# Binding a Helical Surface on a Zinc Ribbon Protein

A tryptophan marks this binding site, offering its broad ring at one end of a nonpolar helical surface bordered by charged side chains. The target is a zinc ribbon domain-containing protein from Eubacteriales, and the binder is an 89-residue miniprotein. Every structure and outcome here is computed, and none is measured.

Target sequence: MADNFDKAADLAARLRETADSEGSKRADGLIRAAKEAAEMLENQAYIILGVMHSVDKWLDGKELEQDEVNRAATMREKTLRIIESRPKQIHAHLVIDWLGDTHCSNCGEDVNCTEPFCQHCGARLDEPEAKEY

Starting binder: MKPSPKEILEIARAFVDESAENLDPEIYELLRDYLDFLIDVVEKDDDDDEESDDEEMFWVKRIVKNIIGIVGGPNSDSPPAKILIRFLA

Structure prediction before any mutation:
């Protein structure tokens, strides 16, 4: 798990070094555009996941008819398929329990807050924990 | 005039439509499905004029904030985006 993300980070660093090694301005532009496209695709996956979580929480307290429940379930299933079909970079955040122990928001297991990834499910732990006090 | 939760969702739908060329087609269609669904839900609950607008508006704002914050970028200057940002502030 961590090895796969370390390999991806190493590959990205080597690509940046290649771009800096006297490549043409076109090559630099292509590398920058590829990085921006990758970030946009990751952000789009986070958009729909965040929407799904907000909708699920909003509707949790509502009385819904069966067709509304079915529509919500269909959209949830599609959301999860999109997330699974993307490059395996699951994003999560630290959740702090009552004892001060930190847990992964994706799988719920104990995590080391100094690691960039959850050692159990592989999710990237890059949520802004600045809200934690 | 203060916009209703339905009006905000409709503006967010317009923003998503303006941003469609910047979105993965599957994600665009799913965002549209969510927004169309939420508009239907809000309309159905709108029989109550007193409406629990505050609770609906809370969730609508959170959902729309996610959409704008992640899709924004080059489209943040569009009229729908500016309207949404003002209401979220």
């Amino acid at each position: 798990m961590a090895d796969n993300f370390d390999k991806a980070a190493d590959l990205a660093a080597r690509l940046r070094e290649t771009a800096d090694s006297e490549g043409s301005k076109r090559a630099d532009g292509l590398i920058r555009a590829a990085k921006e496209a990758a970030e946009m695709l990751e952000n789009q996956a986070y958009i729909i996941l965040g929407v799904m979580h907000s909708v699920d929480k909003w509707l949790d307290g509502k009385e819904l008819e069966q067709d509304e429940v079915n529509r919500a379930a269909t959209m949830r299933e599609k959301t999860l398929r999109i997330i699974e079909s993307r490059p395996k970079q699951i994003h999560a955040h630290l959740v702090i329990d009552w004892l001060g122990d930190t847990h992964c928001s994706n799988c719920g297991e104990d995590v080391n807050c100094t690691e960039p990834f959850c050692q159990h499910c592989g999710a990237r732990l890059d949520e802004p924990e600045a809200k934690e006090y | 005039m203060k916009p209703s939760p339905k009006e905000i969702l409709e503006i967010a739908r317009a923003f998503v439509d303006e941003s469609a060329e910047n979105l993965d087609p599957e994600i665009y269609e799913l965002l549209r499905d969510y927004l169309d669904f939420l508009i239907d839900v809000v309309e159905k609950d709108d029989d109550d004029d007193e409406e629990s607008d505050d609770e609906e508006m809370f969730w609508v704002k959170r959902i729309v904030k996610n959409i704008i914050g992640i899709v924004g970028g080059p489209n943040s200057d569009s009229p729908p985006a500016k309207i949404l940002i003002r209401f979220l502030a």

Each variant carries mutations in the binder and is compared with the current lead, initially the starting design.

## The rim near target Gln44 and Ile47

The first variant combines N22F and G69N. Binder Asn22 makes a backbone hydrogen bond to target Gln44, while Gly69 has no steady contact. Under these mutations, predicted affinity holds steady. Phe22 keeps the bond, probably because it needs no particular side chain, and Asn69 only grazes target Ile47.

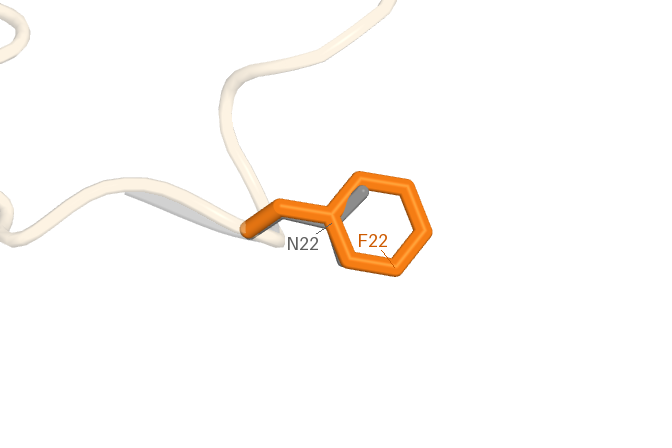
N22F is shown with the old side chain gray and the new one orange; target residues, blue in close-ups, are too distant to appear. Throughout, dashed lines are the polar contacts of just the one model drawn; the discussion ignores those that don't recur across predictions.

F58Y and V71I alter binder residues with no steady target contact. Following these mutations, modelled binding is essentially unaltered. Tyr58 finds no partner and Ile71 reaches target Ile47, while binder Asp33 loses its salt bridge to target Lys78.

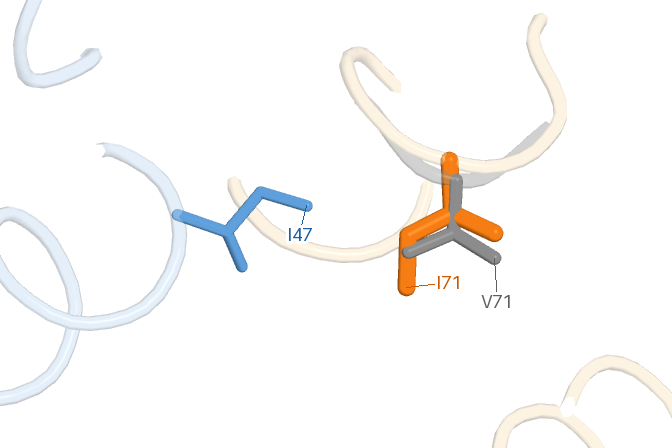
V71I is shown beside target Ile47.

## Around target Trp58 and along its helix

L38F and I63N replace binder Leu38, which touches target Val55 and Trp58, and Ile63, which lies against target Val51, Ser54 and Trp58. This variant's predicted affinity falls sharply, and no reliable bound structure emerges. Crowding by phenylalanine or burial of a polar amide could be responsible.

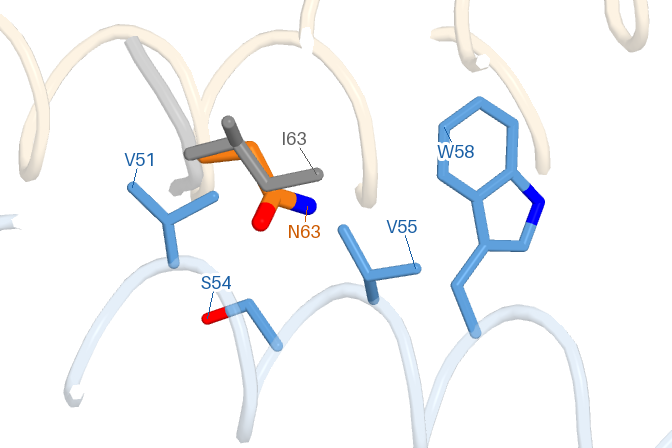
I63N is overlaid on the earlier pose with target Val51, Ser54, Val55 and Trp58.

L38V and V42A shorten the same leucine and binder Val42, another neighbor of target Trp58. With this pair, computed affinity stays about level. Both smaller residues keep their partners, suggesting that this patch tolerates some loss of volume.

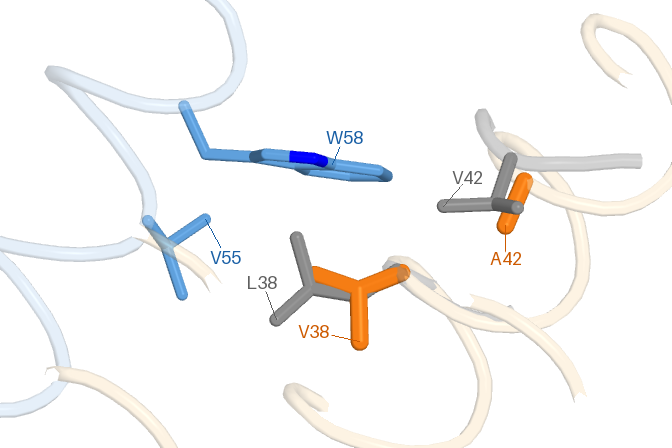
L38V and V42A are shown with target Val55 and Trp58.

V42A next accompanies N66Y, which replaces an asparagine lightly touching target Ile47, Gly50, Val51 and Ser54. After these mutations, predicted binding is little changed. Tyr66 rests against target Ile47, Gly50 and Val51 and hydrogen-bonds to target Glu115 and the Phe117 backbone, while Ala42 now only skims target Trp58. Gains and losses may cancel.

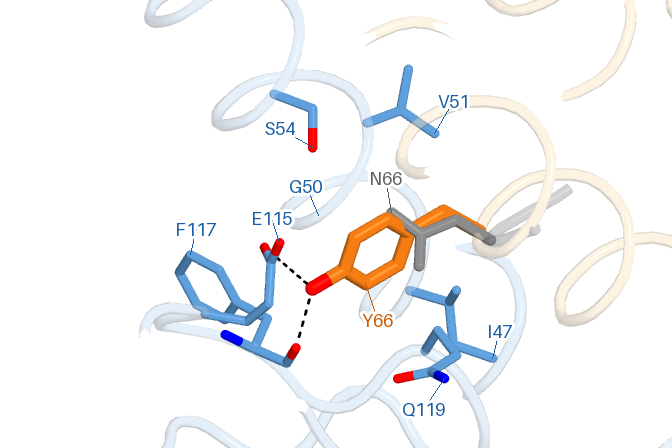
N66Y is shown with target residues including Ile47, Gly50, Glu115 and Phe117.

I70A trims a binder loop residue touching target Gln44 and Ile47, and V71I enlarges its unengaged neighbor. The variant's computed affinity is maintained. Ala70 still meets target Ile47, which Ile71 brushes, so a large side chain at position 70 appears dispensable here.

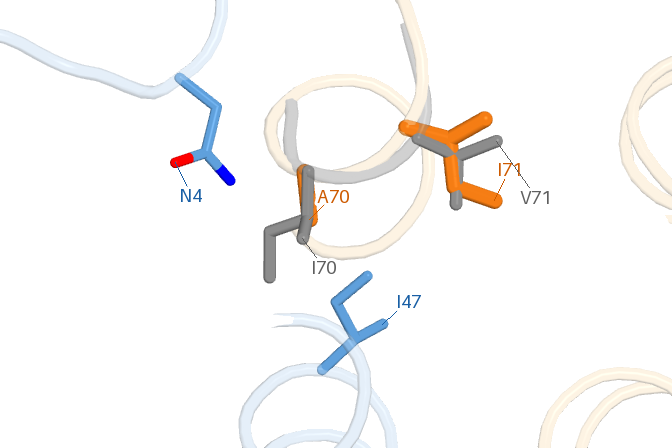
I70A and V71I are shown with target Asn4 and Ile47.

## The binder's second helix and its neighbors

L30I, L38M, W59Y and N66L span the interface. Besides revisiting positions 38 and 66, they replace Leu30, seated among target Ile48, Met75, Lys78 and Thr79, and Trp59, which covers target Ser54, Lys57 and Trp58. Under this set, expected affinity hardly moves. Leu66 engages target Ile47, Gly50 and Val51, but Met38 leaves target Val55 and the backbone bonds to target Gln44 disappear, perhaps an even trade.

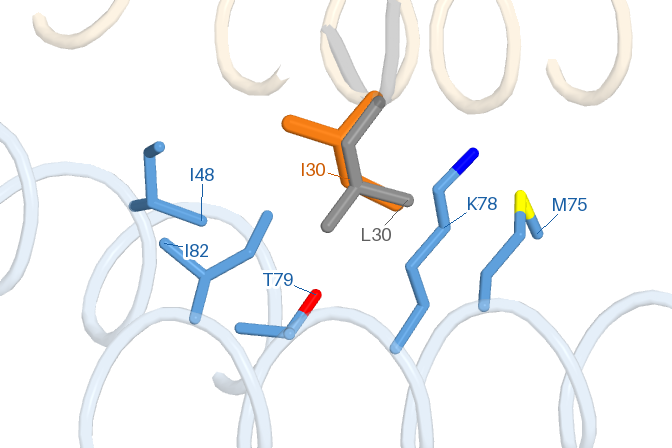
L30I is shown among target Ile48, Met75, Lys78, Thr79 and Ile82.

N22R and E26D change the asparagine bonded to target Gln44 and a glutamate resting on target Ile82. Following these mutations, modelled binding is much the same. The backbone bond again survives, and Asp26 touches target Met1 instead. Neither original side chain seems essential.

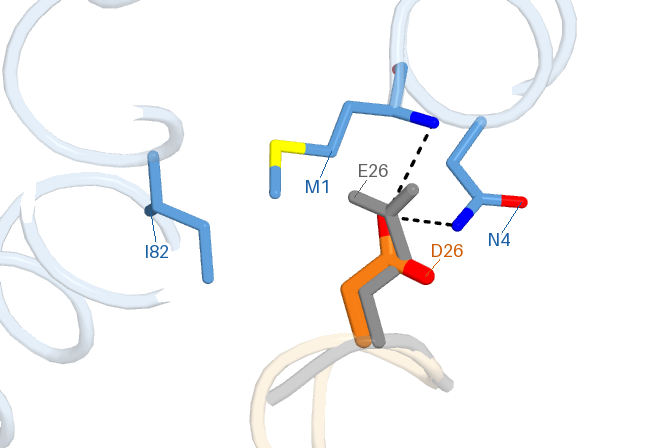
E26D is shown with target Met1, Asn4 and Ile82.

L23F, L30F, R62K and N66M come together. Binder Leu23 lies against target Gln44, Leu30 sits by target Ile48 and Met75, and Arg62 and Asn66 graze target Ser54. The variant's predicted affinity decreases. Phe30 keeps the leucine's partners, but binder Tyr34 loses target Ile48 and its hydrogen bond to target Thr79, and binder Phe37 loses target Met75. The larger ring at position 30 may displace these neighbors, although its effect is not isolated.

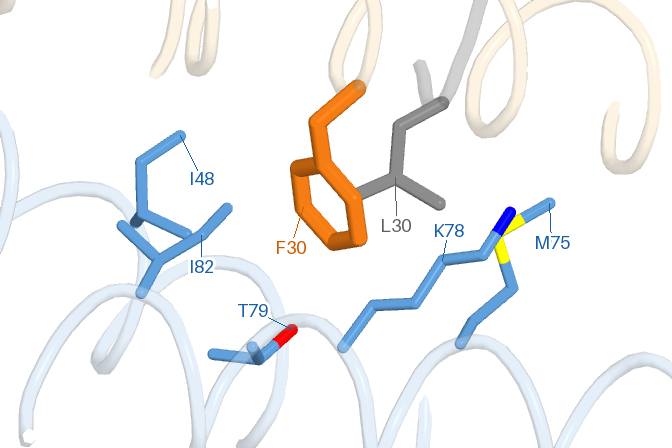
L30F is shown among target Ile48, Met75, Lys78, Thr79 and Ile82.

D24E, E26K, I27R and L30Y remodel Leu30 and the stretch before it. Binder Asp24 bonds to target Gln44 and Arg86, Glu26 touches target Ile82, and Ile27 meets target Gln44 and Ile82. Under these mutations, computed affinity drops steeply, and the binder cannot be placed with confidence. Charge at position 27 and bulk at 30 plausibly suit this largely nonpolar patch poorly.

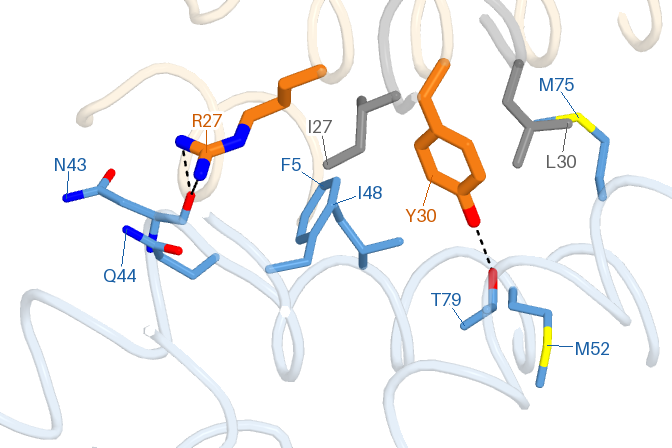
L30Y and I27R are shown with target residues including Gln44, Ile48, Met52 and Met75.

The next variant carries I27D, F37W, V42M and I70L. Binder Phe37 nestles among target Leu59, Glu68, Arg71 and Met75, while Ile27 and Ile70 touch target Gln44 and Val42 touches target Trp58. Following these mutations, predicted binding is greatly reduced, with no dependable pose. A charge at position 27 is again a suspect, as is the larger ring at 37.

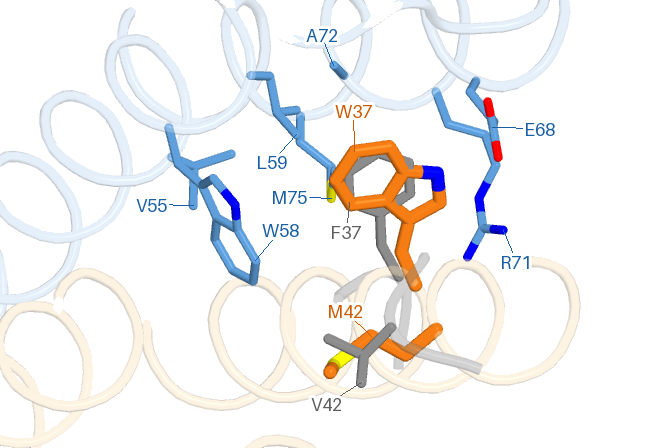
F37W and V42M are overlaid on the earlier pose near target Trp58, Leu59, Arg71 and Met75.

L23M, L31A, E56R and V60W replace Leu23 on target Gln44, Leu31 on target Ile48, and Glu56 and Val60 on target Trp58. This variant's modelled affinity is maintained. Met23 and Ala31 make only light contact. Arg56 and Trp60 both stay against target Trp58, although the arginine approaches the like charge of target Lys62. These positions appear fairly forgiving.

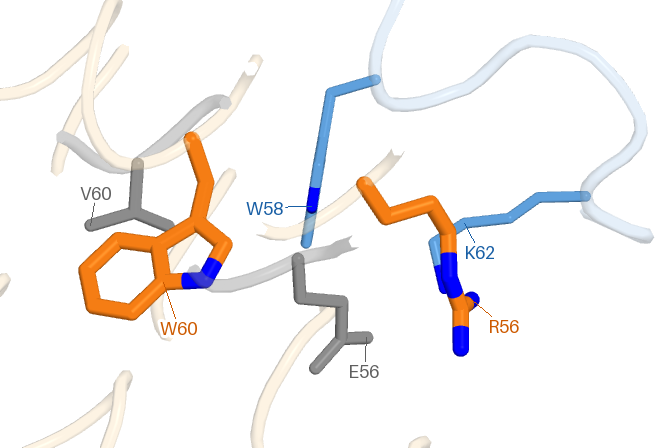
E56R and V60W are shown with target Trp58 and Lys62.

L23E puts a charge where leucine meets target Gln44, and F37G removes the ring lying between target Leu59 and Met75. With this pair, expected affinity goes far down, and the bound arrangement is uncertain. Glycine would both leave a cavity and destabilize the helix, a likely explanation, though Glu23 may contribute.

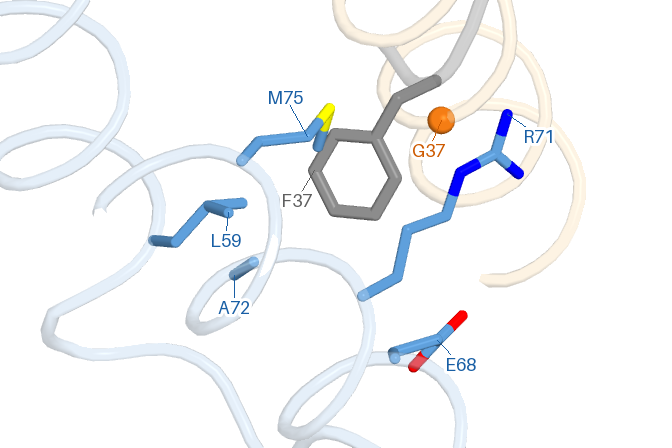
F37G is shown with target Leu59, Glu68, Arg71, Ala72 and Met75.

## The binder's third helix and the adjoining core

L23I, D33E, E55K and W59Y form the next set. Binder Leu23 touches target Gln44, Asp33 meets target Met75 and Lys78, Glu55 has no steady partner, and Trp59 covers target Ser54, Lys57 and Trp58. Following these mutations, predicted binding is enhanced, and the variant becomes the current lead.

Glu33 keeps the salt bridge to target Lys78, Tyr59 retains target Lys57 and Trp58, and binder Tyr34 gains a hydrogen bond to the backbone of target Met75. Ile23 touches only lightly and Lys55 remains unengaged. Glutamate favors helices more than aspartate does, which might steady Tyr34, but the contacts single out no mutation.

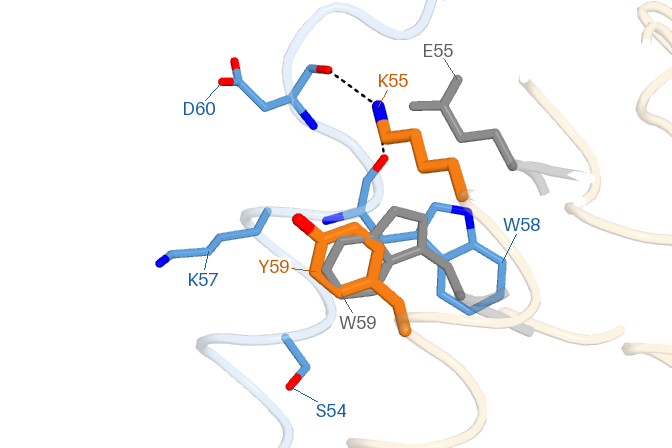
W59Y and E55K are shown with target Ser54, Lys57, Trp58 and Asp60.

On this lead, I63L reshapes the residue touching target Val51, Ser54 and Trp58, and N75H changes a loop residue without steady contacts. The variant's computed affinity decreases. Leu63 keeps only target Val51, and His75 stays free. Since leucine is just as large and similarly nonpolar, the shape of isoleucine probably matters.

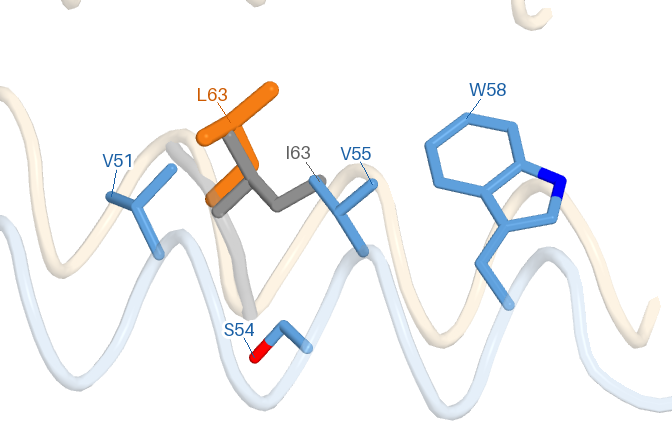
I63L is shown with target Val51, Ser54, Val55 and Trp58.

E26F and R62L remove charges from residues that respectively rest on target Ile82 and graze target Ser54. Under these mutations, predicted affinity holds steady. Both replacements merely brush those partners, so the added nonpolar surface probably goes unused.

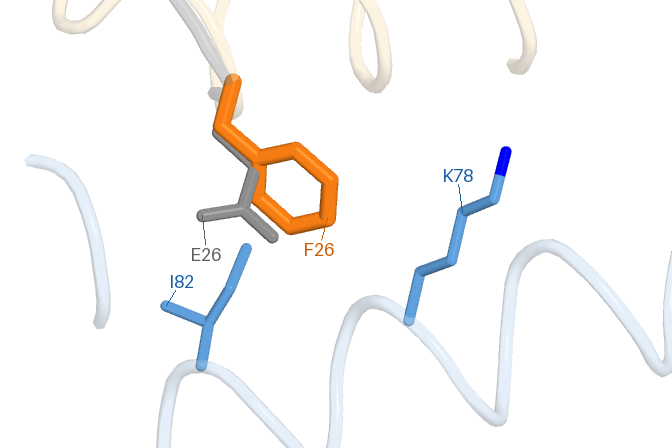
E26F is shown with target Lys78 and Ile82.

N66Y now accompanies G69N. In the current lead, Asn66 touches target Gly50 and hydrogen-bonds to its backbone, while Gly69 skims target Ile47. After these mutations, modelled binding is stronger, and both are carried forward.

Tyr66 lies across target Tyr46, Ile47 and Gly50, and Asn69 makes a backbone hydrogen bond to target Asn43. Lacking a side chain, the target glycine plausibly leaves room for a ring. Each mutation appears earlier in a neutral variant, so the benefit may depend on their pairing or on the surrounding sequence.

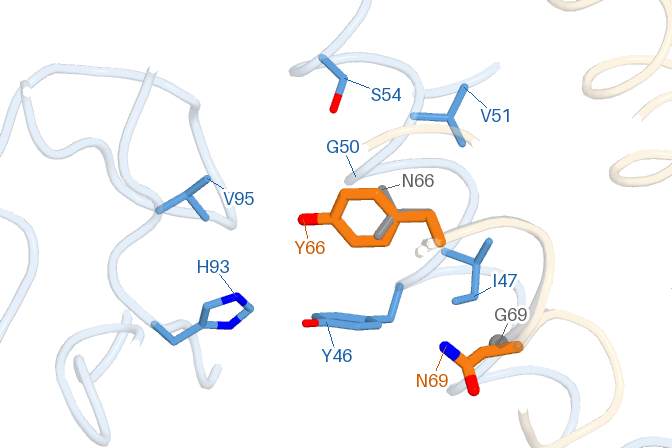
N66Y and G69N are shown with target residues including Tyr46, Ile47 and Gly50.

L38Y and K65M replace the leucine on target Val55 and Trp58 and a lysine now resting on target Tyr133. This variant's expected affinity decreases. Tyr38 loses target Val55, Met65 moves to target Gln119, and binder Val60 and Ile63 both leave target Trp58. A ring at position 38 may crowd the core, consistent with the L38F variant, though losing Lys65 could also matter.

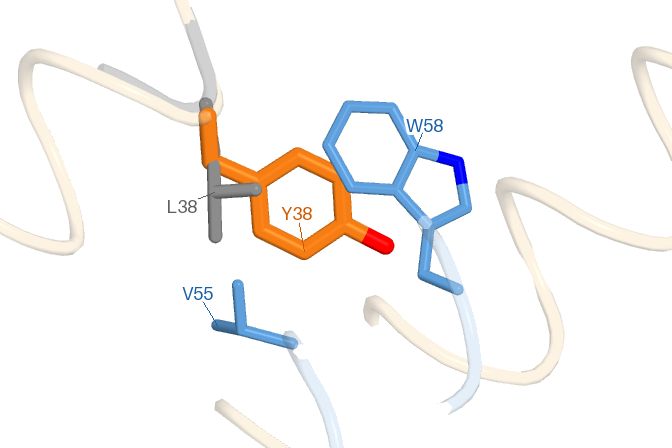
L38Y is shown with target Val55 and Trp58.

L30I and K65R change the leucine among target Ile48, Met75, Lys78 and Thr79 and that same lysine. Under these mutations, predicted affinity goes down. The binder shifts, Ile30 exchanges target Thr79 for Ile82, Arg65 has no steady contact, and binder Tyr34 loses its bond to the target Met75 backbone. L30I is tolerated in an earlier combination, so the cause may be Arg65 or the changed context.

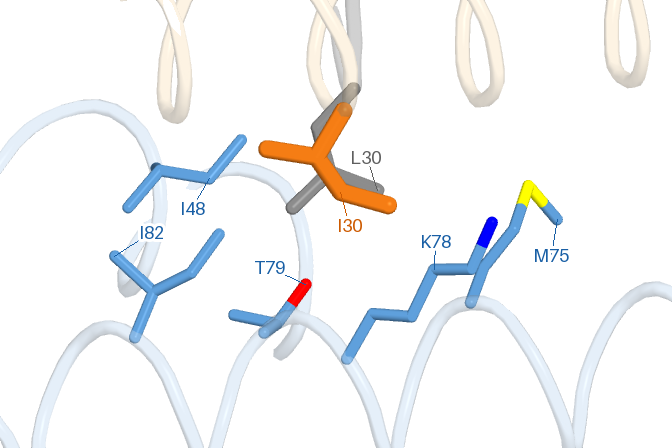
L30I is shown with target Ile48, Met75, Lys78, Thr79 and Ile82.

## The whole interface

The best design carries L23I, D33E, E55K, W59Y, N66Y and G69N. Its interface is confidently modelled, and its predicted binding is far better than that of the starting design.

Final binder: MKPSPKEILEIARAFVDESAENIDPEIYELLREYLDFLIDVVEKDDDDDEESDDKEMFYVKRIVKYIINIVGGPNSDSPPAKILIRFLA

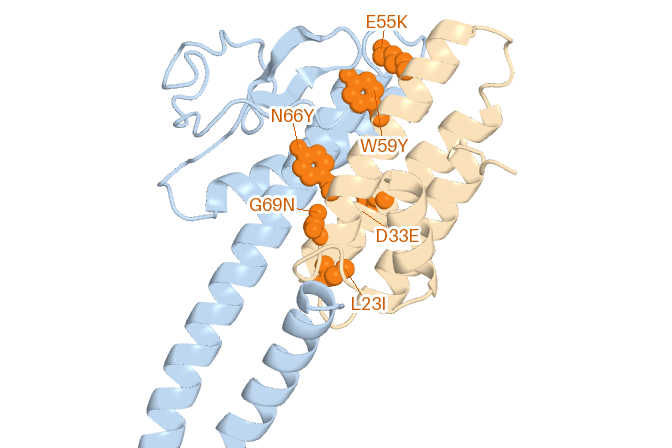
The final complex shows the target in pale blue and the binder in pale orange, with mutated side chains as orange spheres.

The predictions favor a closely fitted, largely nonpolar core of binder Ile27, Leu30, Tyr34, Phe37 and Ile63, with an aliphatic residue or methionine at position 38. Tyr34, never mutated here, both packs and hydrogen-bonds. Along the third helix, the favored combination places Tyr59 against target Trp58 and Trp98, Lys65 against target Tyr133, Tyr66 over target Gly50, and Asn69 by target Asn43. In the final model, binder Lys55 also bonds to the target backbone at Trp58 and Asp60.

At the border, the models pair opposite charges: binder Glu33, Asp40 and Asp45 meet target Lys78, Arg71 and Lys62, and binder Lys44 meets target Glu65 and Glu68. Binder positions 22, 26 and 71 appear to allow variety.

Although the evidence comes from combined mutations, the predictions argue against charge at binder position 27, aromatic rings at 30 or 38, glycine or tryptophan at 37, and replacing Ile63 or Lys65.